# Mutational analysis of a nanobody designed against TsaE

The target is the tRNA threonylcarbamoyladenosine biosynthesis protein TsaE from Candidatus Gottesmanbacteria.

Target sequence: MKYITWSARETSNLGRELAARLKGGEVVCLYGNLGSGKTTFISGVVNYFRPKTRVLSPTFIIVRHYRFDKAPVKNLFHADLYRLDNKSSIKSLGLVEYWSDPHSVFLMEWADKMAGQLPEKRIDISFRITGRDRREIIYGKTDK

Starting nanobody, numbered sequentially along the chain: EVQLVESGGGLVQAGGSLRLSCVASGITISGDSMAWYRQPPGNERDWVATIREGETDYADSVKGRFTVSRDNAKNTLYLQMNSLEPEDTATYYCWDISYLIWGQGTLVTVSS

Computed backbone of the complex, before any changes:
Amino acid sequence: MKYITWSARETSNLGRELAARLKGGEVVCLYGNLGSGKTTFISGVVNYFRPKTRVLSPTFIIVRHYRFDKAPVKNLFHADLYRLDNKSSIKSLGLVEYWSDPHSVFLMEWADKMAGQLPEKRIDISFRITGRDRREIIYGKTDK
Amino acid sequence: EVQLVESGGGLVQAGGSLRLSCVASGITISGDSMAWYRQPPGNERDWVATIREGETDYADSVKGRFTVSRDNAKNTLYLQMNSLEPEDTATYYCWDISYLIWGQGTLVTVSS
């Protein structure tokens, strides 16, 4: 499914739309170049559960944890794999523990860094810059 | 209660025209980014057209054939579809991304 957005607000609202459908246990893999809208989308997901939350990519700390009250989704883990090299692994970083919890959601920027190590059951979302403010946001494993 | 309700779908021969309507209730759509999406049988929902303040944008497959417009006094979004092709057969949905609201859809069938 392809969505077109023309602002950060619209991209964030697509994140809120996804969040409304999350039940816990989901792994969401985000693909796209720098500035394509991945972190903005994730901000929408986080702010659905906890409004007025500042969301930054956890590039240096790799994983950031958000804890929620009263939702079927009790935890959200935001990972940025940009800085990982080919000697790093999802297992050696303990990342598998994040998606084994049925009350947690795991959002992963730069998921292509760990191609072949990703869980079979996942949601793939690709982000493309198609204009100054225009983005294409595509659900599914297409576009390679 | 906020709702978007599409209408105007139906069966039409190739080369024909249809006008779809999307009536909003419970919100005012003036100033919103509004869009039409379509879902062909057995396929995923795909973008067709967007109207924003002072701007319209179209998917390449419909440029020159489809026109999106809005009547703020009637709180209604329109899609004028001309020169219809069998590939235009789909369920058409209106979308208000500001309120995260989809309509229920209206079926358009284009026979060859």

All structures and effects on binding are computed, not measured.

## Step 1

Bearing T50->Q + I97->R, the binder is predicted to bind far less strongly than the starting design. Originally, T50 in CDR2 rests on the target's W6, while I97 in CDR3 packs against the target's helical E10 and L14. The variant has no reliable pose. Both replacements are longer and may fit poorly, and both mutations are discarded.

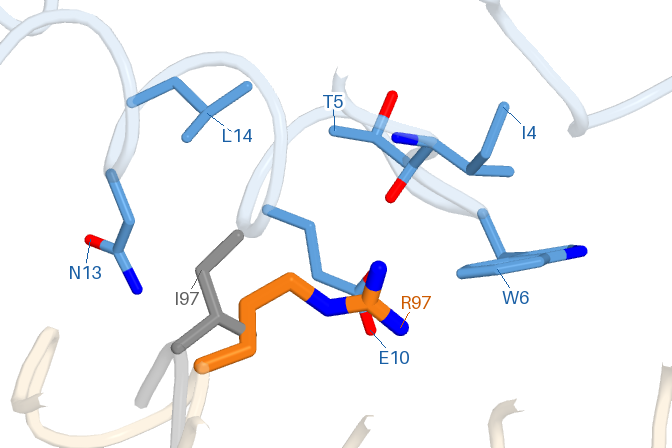
I97->R overlaid on the earlier pose near target E10, N13 and L14, with the old side chain gray, the new one orange and target residues blue. Here and below, any dashes link polar atoms that lie close in one sampled model; some don't hold up in repeat predictions, and the text doesn't count them.

## Step 2

Against the target, the I97->T + L100->I variant is predicted to perform worse than the current lead, still the starting design. The binder's L100, also in CDR3, normally lies against target N13 and R16. No dependable pose emerges, but threonine plausibly offers target L14 less nonpolar surface, and isoleucine's branching may suit the helix less well.

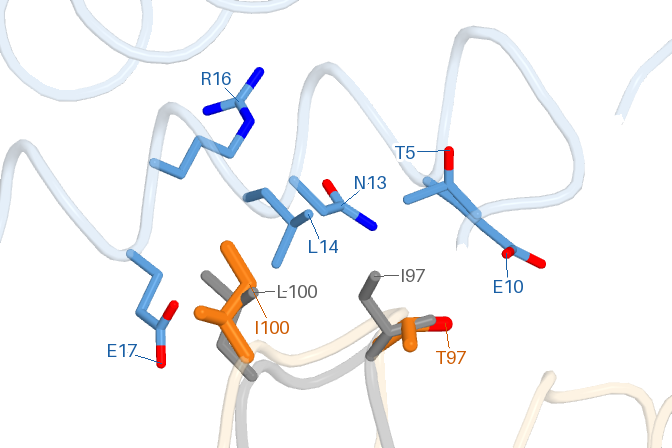
I97->T + L100->I beside target L14, N13 and R16.

## Step 3

With the current lead as the baseline, D57->E + I97->V lowers predicted affinity. In CDR2, D57 touches target W6 and forms a salt bridge with target R134. The variant's placement is uncertain. Both mutations preserve chemistry but alter length, suggesting that reach matters at one or both sites.

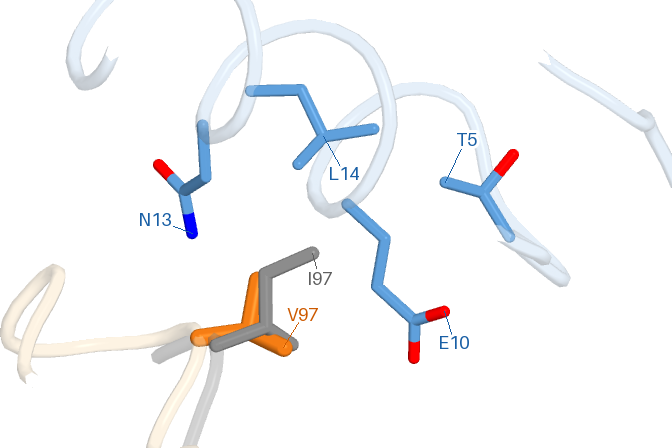
I97->V near target E10 and L14.

## Step 4

Carrying R52->H + D57->Q, the binder is expected to bind more strongly and becomes the current lead. In CDR2, H52 packs on target W6, as arginine did. Q57 gives up the salt bridge but lies against both W6 and R134 of the target. In the framework, Y37 gains a hydrogen bond to the backbone of target K2, while E44 loses one to that of target M1. A compact ring and a neutral amide may suit the tryptophan, although this step cannot separate their contributions.

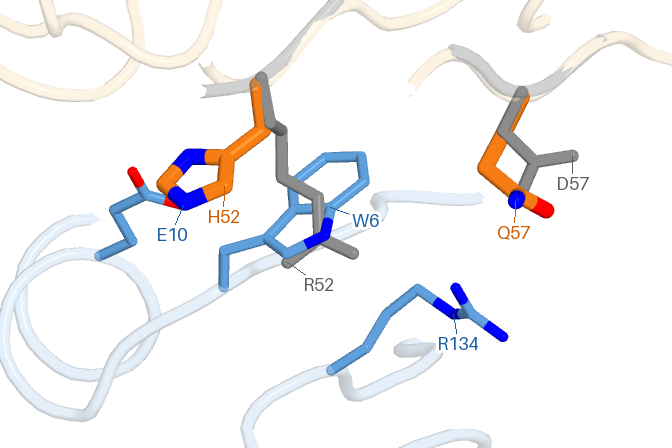
R52->H + D57->Q near target W6 and R134, with the old binder overlaid on the new pose.

## Step 5

The H52->F variant is predicted to perform far worse than the current lead. Histidine's contact with target W6 gives way to an unresolved pose. Aromaticity alone is evidently insufficient, and histidine's smaller size or polar nitrogens may matter.

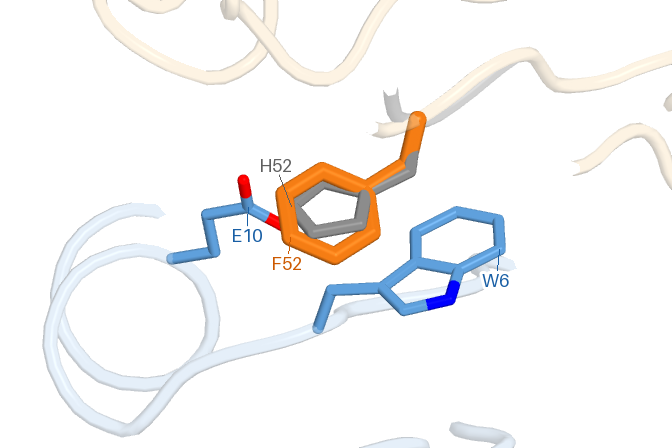
H52->F overlaid on the earlier pose near target W6 and E10.

## Step 6

Relative to the current lead, I97->F + L100->N sharply lowers computed affinity. In the lead, I97 meets target E10 and L14, and L100 covers target N13, R16 and E17. The variant cannot be placed reliably. Phenylalanine may crowd the first site, while asparagine would supply less nonpolar surface at the second.

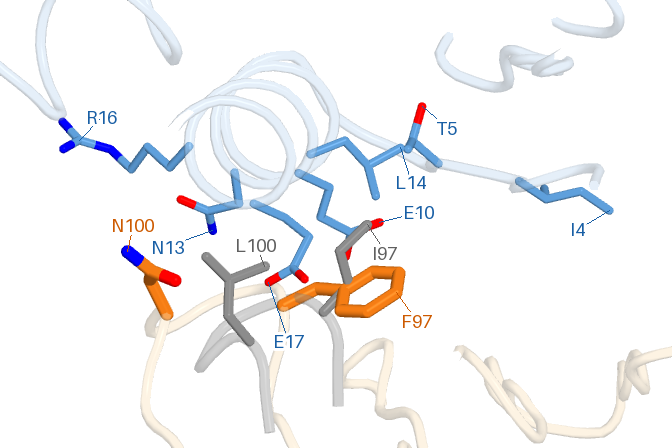
I97->F + L100->N near target L14, N13, R16 and E17.

## Step 7

Bearing S98->E + L100->S, the binder is predicted to bind much less strongly. The lead's S98, in CDR3, hydrogen-bonds through its backbone to target N13, but the variant yields no trustworthy pose. Serine may be too small to replace leucine against the helix, and glutamate could be repelled by target E10.

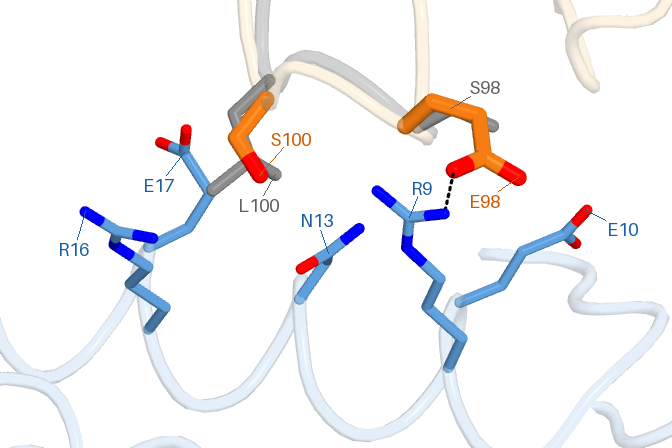
S98->E + L100->S near target E10, N13 and R16.

## Step 8

Against the target, the S98->R variant is predicted to outperform the current lead, and replaces it. R98 keeps the backbone hydrogen bond to target N13, while the binder's framework W102 loses its bond to target E17. Arginine makes no new contact, so the contacts leave the gain unexplained.

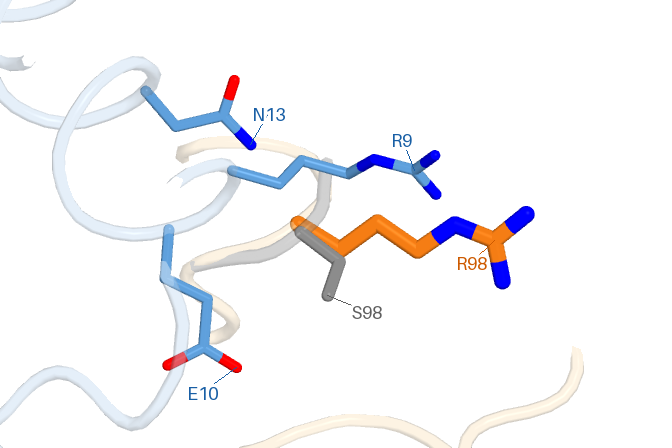
S98->R near target R9, E10 and N13.

## Step 9

With the new lead as the baseline, S33->G + R98->Y greatly lowers predicted affinity. S33 in CDR1 hydrogen-bonds to target E10, and R98 to target N13. The variant has no settled pose. Glycine removes the hydroxyl available to E10 and tyrosine undoes the preceding gain in positive charge, so either could be responsible.

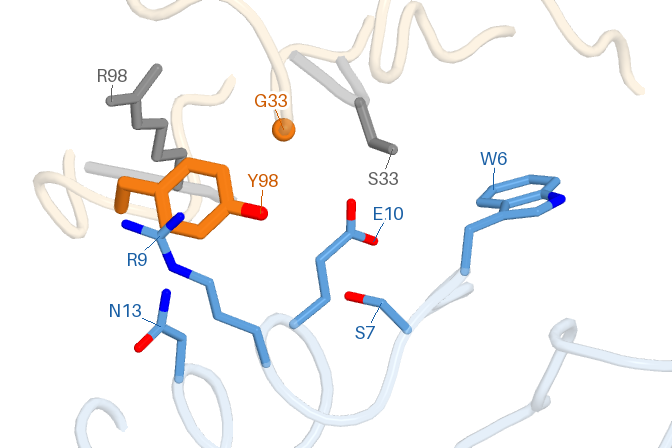
S33->G + R98->Y near target E10 and N13.

## Step 10

With the reversion H52->R, the binder is expected to bind far less strongly. Arginine still touches target W6, but neighboring contacts rearrange. The binder's E55 leaves W6, its W47 shifts from target K2 to W6, and its Y37 moves its hydrogen bond from the backbone of target K2 to that of I4. This isolates histidine as valuable in the current lead, perhaps because it lets the surrounding residues settle more favorably.

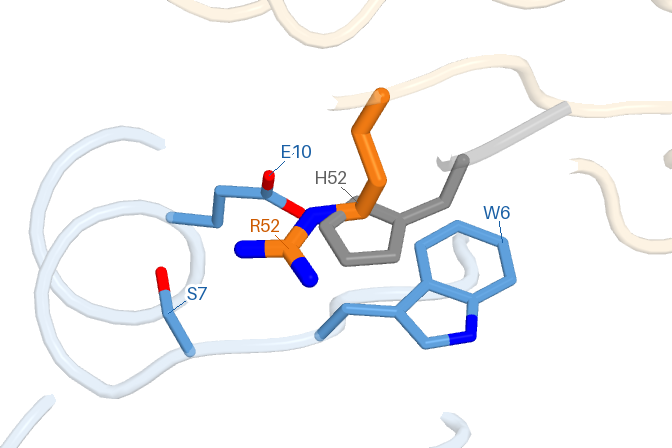
H52->R near target W6, S7 and E10.

## Step 11

The D32->N + S33->N variant is predicted to perform better than the current lead, and both CDR1 mutations are carried forward. Position 32 makes no stable target contact before or after. N33 retains serine's hydrogen bond to target E10, adds one to the backbone of target I4, and packs against target W6 and E10. The binder's E55 also gains a salt bridge with target R134, and its L100 picks up target R16. An amide bridging strand and helix is an attractive explanation, but removing the charge at 32 may also contribute.

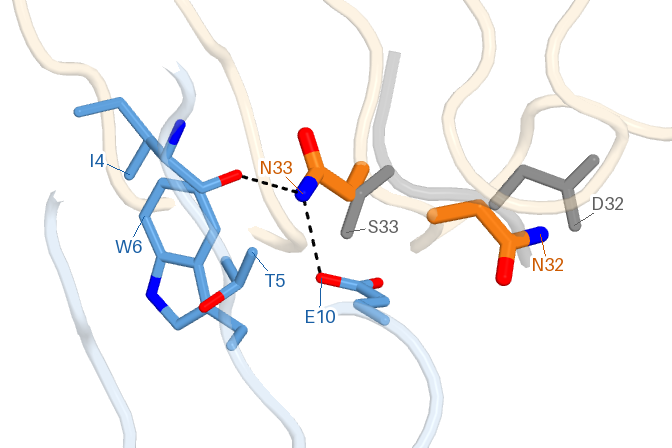
D32->N + S33->N near target I4, W6 and E10.

## Step 12

Relative to the current lead, N33->H sharply reduces computed affinity. Asparagine links target I4, W6 and E10, whereas histidine gives no credible pose. Although it can form hydrogen bonds, its ring may be too bulky or wrongly oriented for this junction.

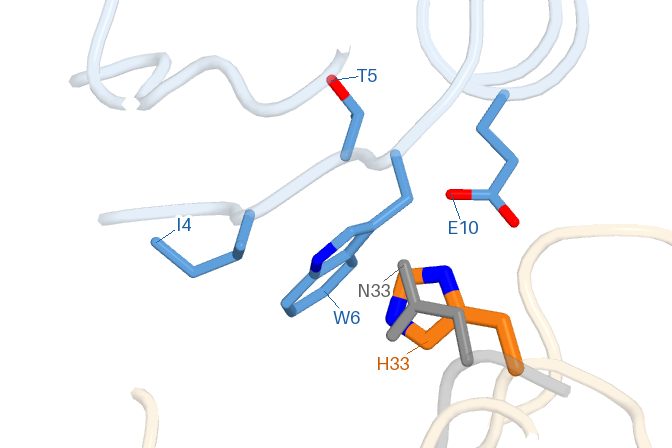
N33->H near target I4, W6 and E10.

## Step 13

Bearing Y99->R, the binder is predicted to bind with essentially unchanged strength. Neither side chain at this CDR3 position makes a lasting target contact, which probably explains the tolerance. The current lead keeps tyrosine.

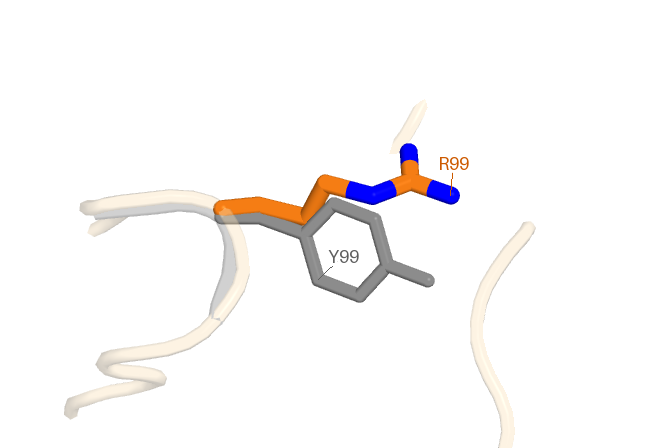
Y99->R, with no target residue close enough to be drawn.

## Step 14

Against the target, the T50->I + L100->P variant is predicted to perform far worse than the current lead. I50 touches target I4 and W6, as threonine does. P100 retains target N13 and E17 but loses R16. The binder's Y37, W47 and E55 also lose packing contacts, despite gains by its W102. Proline may distort CDR3, though the loss of threonine's hydroxyl could matter too.

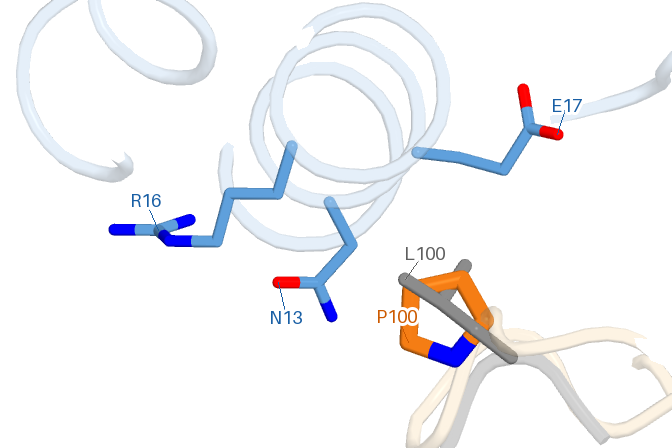
L100->P near target N13, R16 and E17.

## Step 15

With the current lead as the baseline, I97->Y + Y99->H greatly lowers predicted affinity. Y97 keeps target E10 and L14, reaches target Y3, I4 and T5, and hydrogen-bonds to the I4 backbone. However, binder residues 97 and 98 both lose their backbone bonds to target N13, and L100 leaves target R16. Position 99 remains out of contact. The larger ring probably displaces CDR3 from the helix, at a cost its new contacts do not repay.

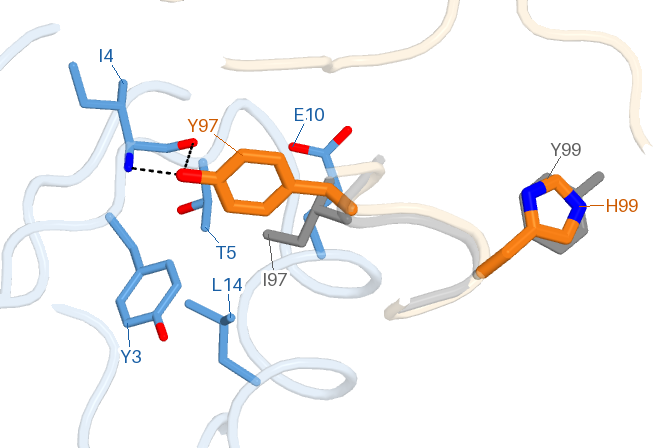
I97->Y + Y99->H near target Y3, I4, T5, E10 and L14.

## Step 16

Carrying N33->Y, the binder is expected to bind much less strongly. No reliable pose replaces asparagine's bonds to target I4 and E10. As with histidine, a ring seems too large for the site.

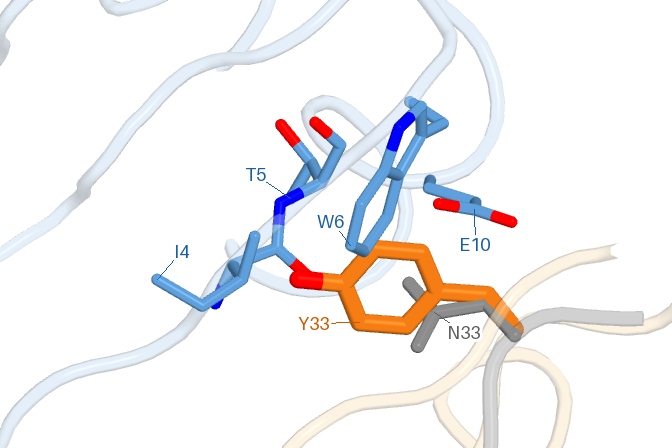
N33->Y overlaid on the earlier pose near target I4, W6 and E10.

## Step 17

The H52->R + L100->W variant is predicted to perform far worse than the current lead. H52 on target W6 and L100 on the target helix are both replaced, and the pose becomes uncertain. Arginine at 52 is already unfavorable alone, so little can be inferred about tryptophan.

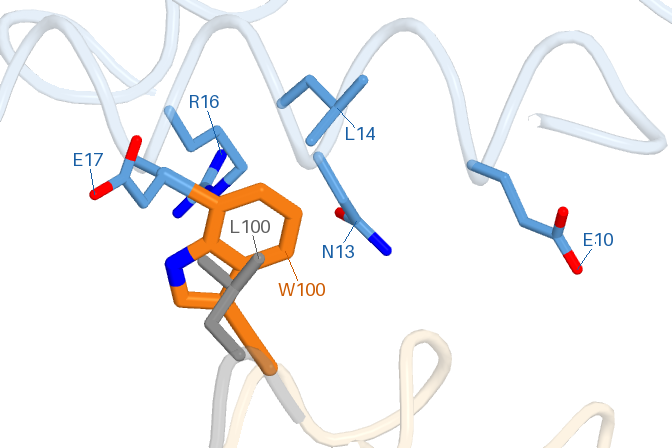
L100->W near target N13, R16 and E17.

## Step 18

Relative to the current lead, N33->R + H52->R sharply lowers computed affinity. Both original residues touch target W6, and the variant has no dependable placement. Arginine at 33 could pair with target E10 but may be too long, and the unfavorable reversion at 52 obscures its effect.

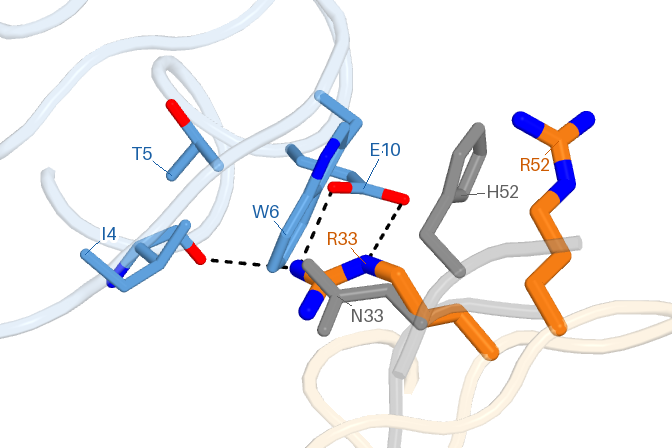
N33->R + H52->R near target I4, W6 and E10.

## The resulting design and the target's preferences

The best design is that of step 11, carrying D32->N + S33->N + R52->H + D57->Q + S98->R. It has a confidently modelled interface and is predicted to bind far more strongly than the starting nanobody.

Final sequence: EVQLVESGGGLVQAGGSLRLSCVASGITISGNNMAWYRQPPGNERDWVATIHEGETQYADSVKGRFTVSRDNAKNTLYLQMNSLEPEDTATYYCWDIRYLIWGQGTLVTVSS

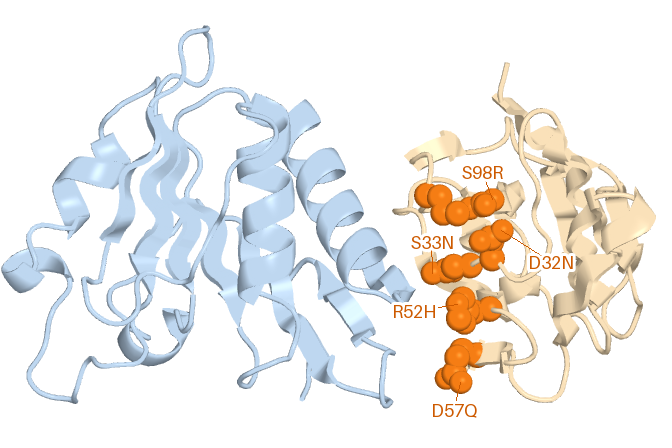
The final complex, with the target pale blue, the binder pale orange and side chains that differ from the start as orange spheres.

The predictions favor a binder that spans three target features. Along the target's first strand, framework residues Y37, R45, W47 and W102, with W95 of CDR3, provide large packing surfaces, although none is varied here. Around target W6, the preference is for compact polar residues: asparagine at 33 and histidine at 52, accompanied by T50, with Q57 and the acidic E55 also reaching target R134. On the target helix, the favored arrangement has aliphatic I97 and L100, arginine at 98, and CDR3 backbone hydrogen bonds to target N13. Binder position 99 appears more permissive.

The predictions disfavor rings at 33, phenylalanine or arginine at 52, and extra contacts gained at the expense of the bonds to target N13. Every variant altering I97 or L100 is also predicted to bind less well, although always with a second mutation present, so retaining both is the cautious choice.